Design review of a nanobody against a bacterial branched-chain amino acid aminotransferase

Target aminotransferase sequence: MFALLPIPNASEGRLALMTQQTTFSLEPNPNALDAATREALMRDPAFGRVFTDHMVTITWREGQGWQDAKVTARKPFSIDPACSVLHYGQEIFEGMKAYRGADGAVTLFRPLENARRFQASAKRMAMPALPESLFLEAIEQLVRVDQAWVPHGSGSLYLRPFMFANEVFLGIKPAFLASSRPPSLFSA

Starting nanobody sequence: QVQLQESGGGLVQAGGSLRLSCAASGRTSDLLAMGWFRQAPGKEREFVAAIILYSGNTYDADSVKGRFAISRDNAKNTVYLQMNSLKPEDTAVYYCAATENLLLYFRARGMDYWGQGTQVTVSS

Structure prediction before any mutation:
């Protein structure tokens, strides 16, 4: 259940969305797992860490700023071997959880602390700070599209925001592919 | 930590308008959303409208769509509920609410802070 849109009103196009805006495009995963497969993976500890159907990416480019915010199918990145993160370890991350209450509604507690810590980490690593609003929107959009992965009961969905330097120049130049891609974890 | 103060309630005839205000004070920089709930006598507190502070997105309950609009002051600490085309069934105590949590804006249990409430009475 999305806390931002009432479930009974999700099919009412304009009625629930009078002033809703998002900077994130959505490309739904056409191969998203069906409910039976997803639930089997969530119950079986032999599968270990299981990832959800989608990811969120944002890109920062020097001279242009933050751009290309989108929700897509979870997929590998294509990375040049000269990418700065592979040589200098220039990357940061965060961790947070989404929970489903007894009424089926999903929430994340106090995520602004994670957003601010993500900014502090970016500055320490000489990367641009992701605006709090983009961090929060990215988490919101990912949980909305993958909320079926939030377990009922005492479990949670683990979210992994991270960002890494994707600059391929020889020498030192901060460059980032900002991604608010949380890895999906189930509490054991 | 956060205090919410409603104002603008009162008595109005059906078809009329009111504007409610909610001023937030204290540690407001951590708020993610503000909104309005209402409670009629003998009923559960119900969602009316919310505004997401980091995006500006707004949401309305079906019962008030097209009649009520939530907005905020750009100086930020004040939200408004413009209530038009009021009906007798809109009669309730209206509560301002705010949260530091994400997503759970449509449920009272998702709210961290509450105002004292302001009475709105719509006469026929």
């Amino acid at each position: 259940m999305f806390a931002l849109l009432p479930i009974p009103n999700a099919s009412e196009g304009r009625l629930a969305l009078m002033t809703q805006q998002t900077t994130f495009s959505l490309e739904p995963n056409p191969n998203a797992l069906d409910a039976a497969t997803r639930e089997a993976l969530m119950r079986d500890p032999a599968f270990g860490r299981v990832f959800t159907d989608h990811m969120v990416t944002i890109t920062w480019r020097e001279g242009q700023g933050w751009q290309d915010a989108k929700v897509t199918a979870r997929k590998p990145f294509s990375i040049d071997p000269a990418c700065s993160v592979l040589h200098y370890g220039q990357e940061i991350f965060e961790g947070m959880k989404a929970y489903r209450g007894a009424d089926g509604a999903v929430t994340l507690f106090r995520p602004l602390e994670n957003a601010r810590r993500f900014q502090a980490s970016a500055k320490r690593m000489a990367m641009p700070a992701l605006p709090e609003s983009l961090f929060l929107e990215a988490i919101e959009q990912l949980v909305r599209v993958d909320q079926a992965w939030v377990p009922h009961g005492s479990g949670s969905l683990y979210l992994r925001p991270f960002m890494f330097a994707n600059e391929v120049f020889l020498g030192i130049k901060p460059a980032f592919l900002a991604s608010s891609r949380p890895p999906s974890l189930f509490s054991a | 930590q956060v205090q919410l103060q409603e104002s603008g309630g009162g008595l109005v005839q059906a078809g009329g308008s009111l504007r409610l205000s909610c001023a937030a004070s204290g540690r407001t920089s951590d708020l993610l959303a503000m909104g309005w709930f209402r409670q009629a006598p003998g009923k559960e507190r119900e969602f009316v409208a919310a505004i997401i502070l980091y995006s500006g997105n707004t949401y309305d309950a079906d019962s008030v769509k097209g009649r009520f609009a939530i907005s905020r002051d750009n100086a930020k600490n004040t939200v408004y509920l413009q209530m038009n085309s009021l009906k007798p069934e809109d009669t309730a105590v209206y509560y301002c609410a705010a949260t530091e949590n994400l997503l759970l804006y449509f449920r009272a249990r998702g709210m961290d802070y509450w105002g004292q409430g302001t009475q709105v009475t719509v006469s026929s």

The site centers on a target strand and loop running from Asp103 to Arg110, beside helices carrying Pro111, Arg116, Leu136 and Glu140. The binder's CDR3 lies along the strand, while CDR1 and CDR2 meet the helices. Numbering is sequential along each chain. All structures and binding outcomes here are computed predictions, not measurements. Each variant is compared with the parent, the best design so far.

The first variant, G56R, changes a CDR2 glycine with no lasting target contact. It is predicted to be neutral and is set aside. The arginine finds no steady partner either, which probably explains the indifference.

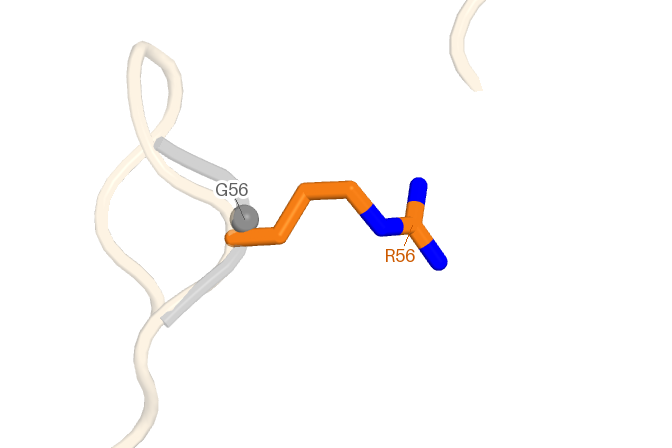
G56R, old residue gray and new orange, with no target residue (blue in close-ups) near enough to draw. Throughout, dashed lines are the polar contacts of just the one model drawn; some don't hold up in repeat predictions, and the text doesn't count them.

In R27Y+D30E+T58V, binder Arg27 starts without a steady contact, Asp30 in CDR1 forms a salt bridge with target Arg116, and binder Thr58 grazes target Thr19. The variant is predicted to bind more weakly and is dropped. Glutamate keeps the bridge, tyrosine stays free and valine brushes target Gln20, so the contacts leave the loss unexplained.

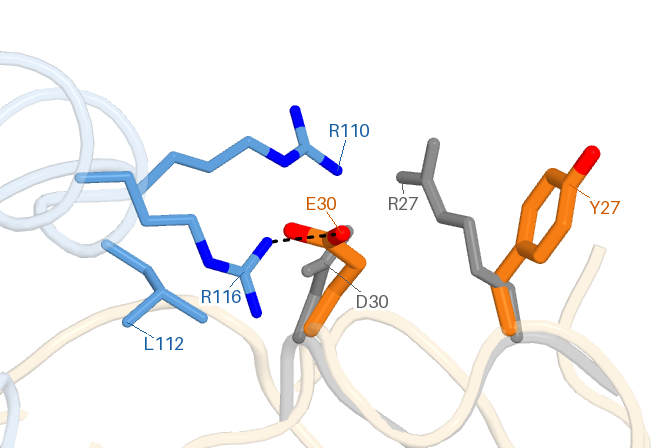
D30E and R27Y with target Arg110, Leu112 and Arg116.

D30A+L104E+F106G replaces the same aspartate and two CDR3 residues: Leu104, which rests on target Ala105 and Thr107, and Phe106, which lies against target Leu5 and Pro6. The set is predicted to weaken binding greatly, and no reliable pose emerges. Lost hydrophobic packing is a plausible cause, though no edit is isolated.

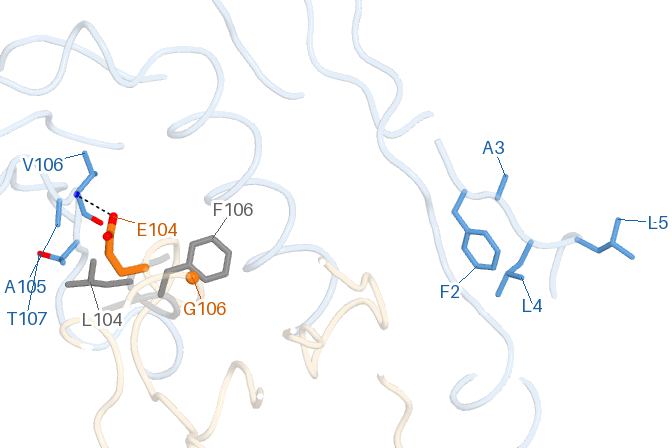
L104E and F106G with target Leu5, Ala105 and Thr107.

L102F+L104M+F106H alters those two CDR3 positions along with Leu102, which makes backbone hydrogen bonds to target Thr107 and Leu108 and nestles among target Leu108, Pro111, Ile139 and Glu140. This is predicted to be highly deleterious. The complex cannot be modeled confidently; the phenyl ring may fit the hollow poorly, or the other edits may disturb the loop.

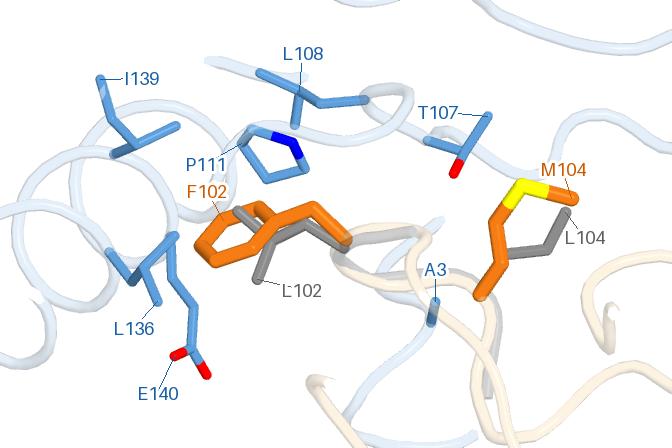
L102F and L104M overlaid on the parent's pose, with target Thr107, Leu108 and Pro111.

Before L32G+Y59W, binder Leu32 covers target Pro111, Leu112 and Leu136, and binder Tyr59 hydrogen-bonds to target Gln20 and Arg144. The pair is predicted to diminish binding sharply, leaving the pose uncertain. Glycine cannot cover a hydrophobic patch and tryptophan lacks the hydroxyl, so either could contribute.

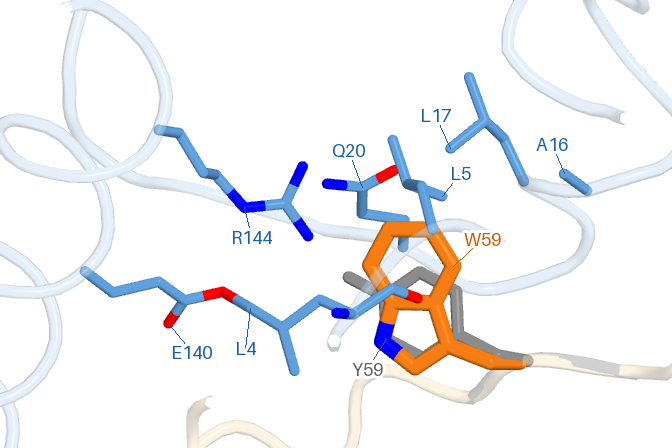
Y59W overlaid on the parent's pose, with target Gln20, Glu140 and Arg144.

D30I+Y59N+E100R revisits binder Asp30 and Tyr59 and changes Glu100 in CDR3, which holds target Arg110 through a salt bridge and a backbone hydrogen bond. The variant is predicted to bind far more weakly and has no dependable pose. Setting arginine opposite arginine may be part of the cost.

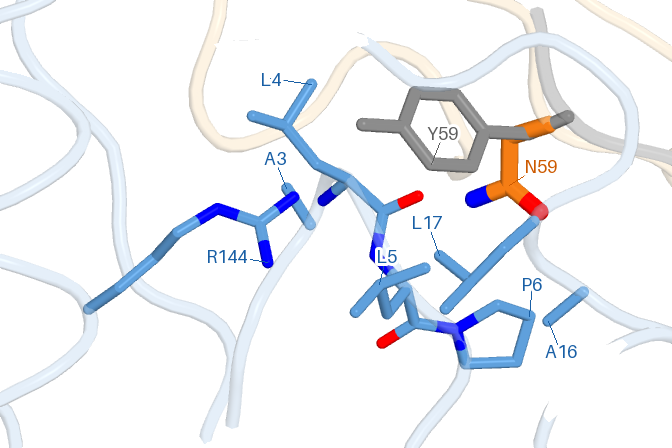
Y59N overlaid on the parent's pose, with target Ala16, Leu17 and Arg144.

N101D+L103S edits two CDR3 residues. Asn101 leans on target Phe109 and hydrogen-bonds to the target's Arg110 backbone, while Leu103 touches target Val106, Leu108 and Val143. Together the edits are predicted to be very harmful. Without a credible pose, the effect of the added charge cannot be separated from that of the smaller side chain.

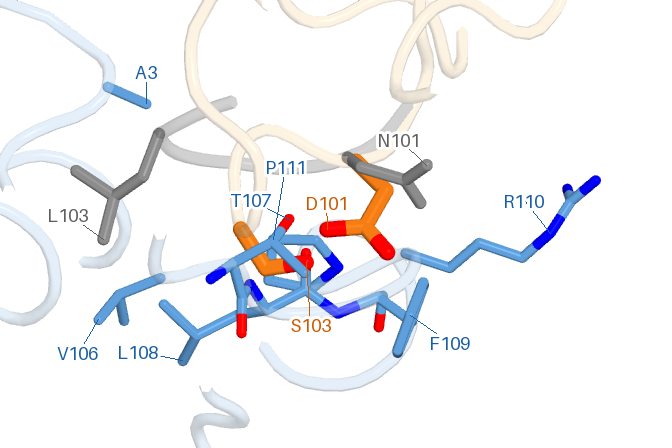
N101D and L103S overlaid on the parent's pose, with target Val106 through Pro111.

R109K replaces a CDR3 arginine that forms a salt bridge with target Asp103. It is predicted to weaken binding, so the starting design remains the parent. Lysine keeps the bridge, but binder Leu32 loses its packing against target Leu136, as does binder Tyr59 against target Gln20. Arginine's broader charged group may hold the binder in a better position.

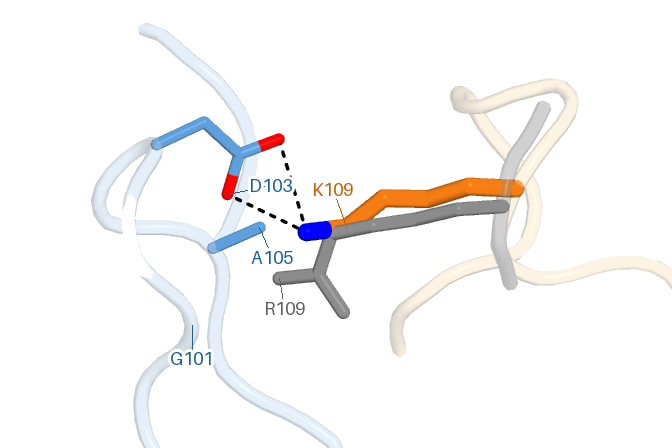
R109K with target Gly101, Asp103 and Ala105.

A33R+G56R+G110N changes one residue in each CDR, none in steady contact with the target. The combination is predicted to boost binding and becomes the parent. Binder Arg33 only grazes target Glu140, binder Asn110 brushes target Asp103 and Ala105, and binder Arg56 stays free. The pose shifts, however: binder Leu104 pairs its backbone with target Val106, and binder Asn101 and Leu103 settle against target Thr107, while CDR2 gives up contacts at target Gln20 and Gln21. Closer pairing along the strand may explain the gain.

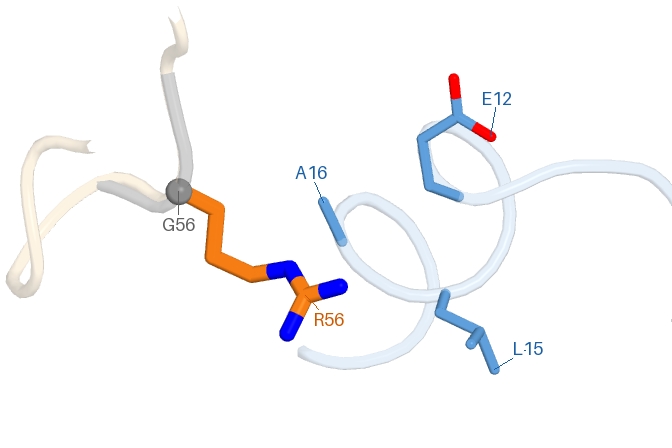
G56R with target Glu12, Leu15 and Ala16, the old binder overlaid on the new pose.

L31S+N101R+R109S changes binder Leu31, which has no steady partner, along with Asn101 and Arg109, which meet the target around Phe109 and at Asp103 respectively. It is predicted to be strongly deleterious, with no trustworthy pose. Crowding at binder position 101 and removal of a salt bridge are both possible reasons.

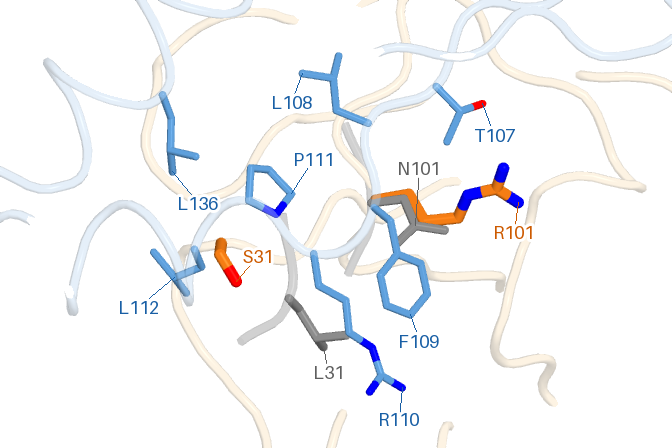
N101R and L31S overlaid on the parent's pose, with target Thr107 through Leu112.

In Y54H+L102G, the original CDR2 tyrosine lies across target Ser133, Leu136 and Glu137 and hydrogen-bonds to Glu140, while the leucine occupies the hollow by target Leu108. The pair is predicted to diminish binding greatly. The binder cannot be placed with confidence, perhaps because two anchors shrink at once.

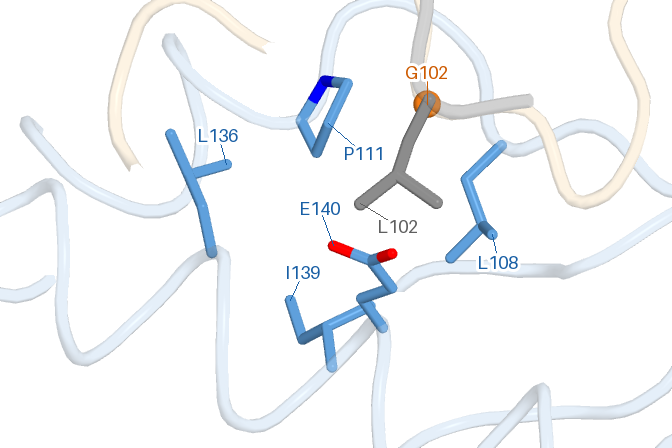
L102G overlaid on the parent's pose, with target Leu108, Pro111 and Glu140.

L103F+R107K+R109I changes binder Leu103, now resting on target Thr107, and both CDR3 arginines that pair with target Asp103. This variant is predicted to bind much more weakly. Phenylalanine keeps the threonine contact and lysine keeps a salt bridge, but isoleucine scarcely reaches the aspartate. Packing against target Ala105, Arg110 and Leu136 also loosens. The missing bridge from binder position 109 probably contributes.

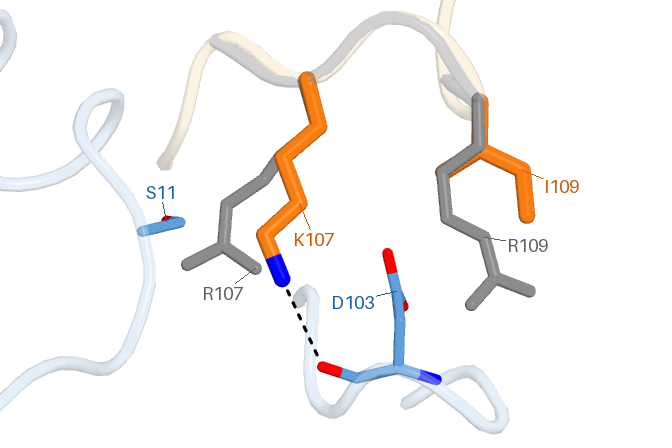
R107K and R109I with target Ser11 and Asp103, the old binder overlaid on the new pose.

L103S alone replaces the leucine lying on target Thr107. It is predicted to strengthen binding and is carried forward. The pose shifts, and the serine hydrogen-bonds to the backbone of target Val106, suggesting that a small polar group suits this strand edge. Its earlier failure may reflect the accompanying N101D or the different parent.

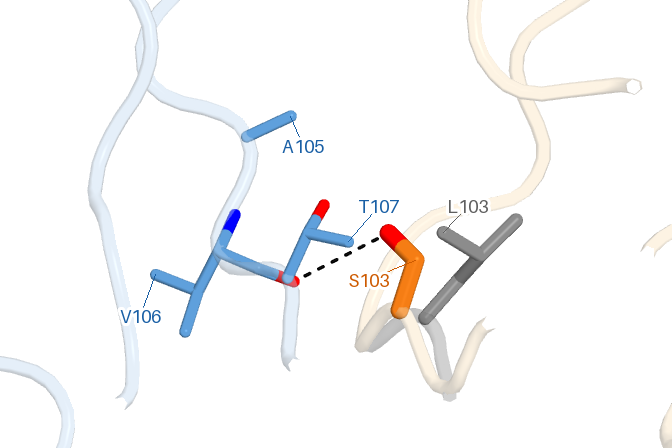
L103S with target Ala105, Val106 and Thr107, the old binder overlaid on the new pose.

S55D+R107Y changes Ser55 in CDR2, which touches target Glu137, and binder Arg107, which bridges to target Asp103. It is predicted to be harmful and is not kept. The new aspartate hydrogen-bonds to target Gln20 but sits near target Glu137 and Glu140, while tyrosine lies against target Asp103 and Ala105 without a salt bridge. Both edits appear to worsen the charge match.

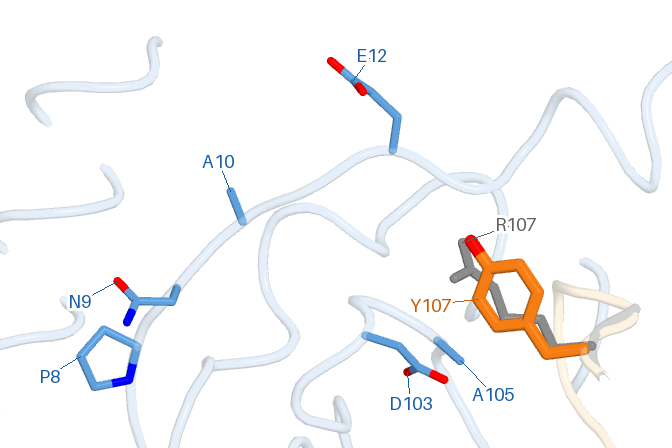
R107Y with target Asp103 and Ala105.

I52S+L102I alters Ile52 in CDR2, which lacks a steady contact, and binder Leu102, now against target Leu108 and Glu140. The variant is predicted to bind more tightly and becomes the parent. In a shifted pose, Ile102 keeps those contacts and its backbone pairing while also reaching target Pro111 and Leu136. Binder Arg33 gains a salt bridge to target Glu140, and binder Ser103 meets target Thr107. Isoleucine may fit the hollow better, though Ser52, still out of contact, could help indirectly.

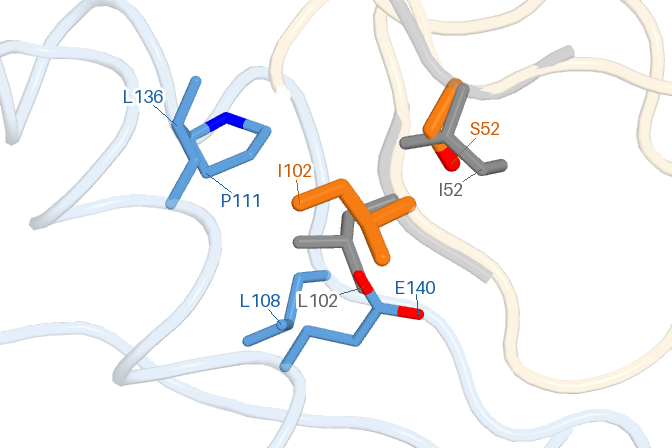
L102I and I52S with target Leu108, Pro111, Leu136 and Glu140.

S29W+N101S replaces Ser29 in CDR1, which skims target Leu112 and Arg116, and binder Asn101, which contacts target Thr107, Phe109 and the Arg110 backbone. The edits are predicted to weaken binding severely, and no convincing pose results. Tryptophan may be too bulky, or serine too short to stand in for asparagine.

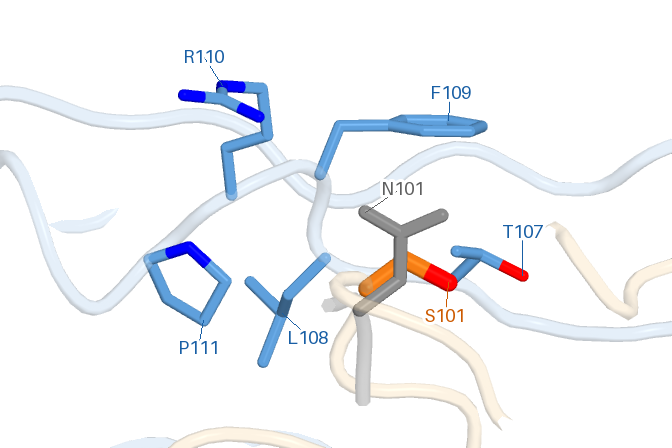
N101S overlaid on the parent's pose, with target Thr107, Phe109 and Arg110.

S55Y+N101D+L104I revisits binder Ser55 and Asn101 and changes Leu104, now lodged against target Val106, Val143, Arg144 and Gln147. The set is predicted to be deleterious. Tyrosine adds contacts with target Thr22 and Phe24, binder Asn57 bonds to target Glu137, and aspartate keeps the asparagine's contacts. However, isoleucine loses target Gln147, and binder Ser103 no longer packs against target Thr107. These losses, or the new charge, may outweigh the gains.

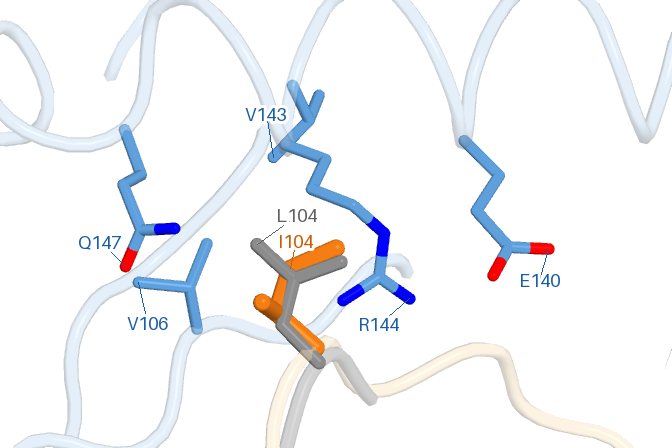
L104I with target Val106, Val143, Arg144 and Gln147.

D30F+Y105V changes binder Asp30, which touches target Leu112 and bridges to Arg116, and binder Tyr105, which rests on target Ala105 and hydrogen-bonds to Gln147. The pair is predicted to be harmless but no improvement, so the parent stays. Phenylalanine only brushes the target around Leu112 and Arg116, and valine keeps just the alanine contact. The lost polar bonds may be dispensable, unless the edits offset each other.

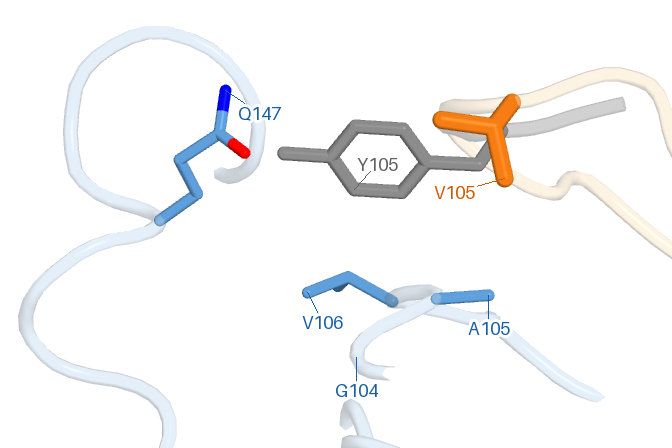
Y105V with target Ala105, Val106 and Gln147.

The best design carries A33R+I52S+G56R+L102I+L103S+G110N. It is predicted to bind far more tightly than the start, with a confidently modeled interface.

Final nanobody sequence: QVQLQESGGGLVQAGGSLRLSCAASGRTSDLLRMGWFRQAPGKEREFVAAISLYSRNTYDADSVKGRFAISRDNAKNTVYLQMNSLKPEDTAVYYCAATENISLYFRARNMDYWGQGTQVTVSS

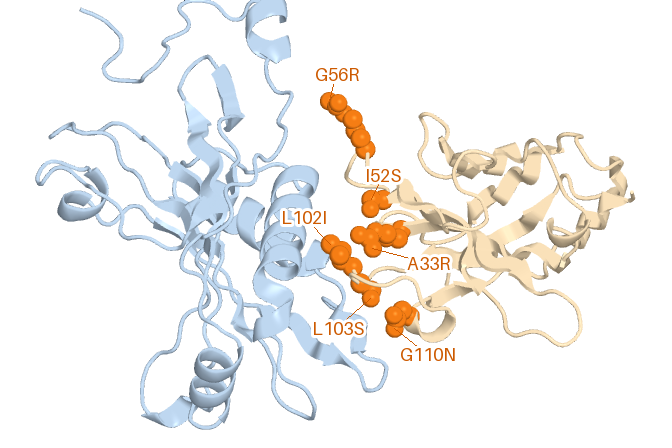
The final complex, with the target pale blue, the binder pale orange and side chains that differ from the start as orange spheres.

The predictions favor a CDR3 whose backbone pairs with target Val106 and Leu108. Along it, they favor asparagine at binder position 101, a branched aliphatic residue at 102, a small hydrogen-bonding serine at 103 and leucine at 104. Complementary charges surround this stretch: binder Glu100 faces target Arg110, binder Arg33 faces target Glu140, and binder Arg107 and Arg109 face target Asp103, with even lysine falling short at 109. Binder Leu32 and Tyr54 supply hydrophobic and aromatic cover for the helices.

The predictions disfavor glycine at binder positions 32 and 102, an acid near target Glu137 and Glu140, charge reversal at binder position 100, and removal of the CDR3 arginines. Most of these preferences come from combined edits; only serine at 103 and arginine at 109 rest on single edits.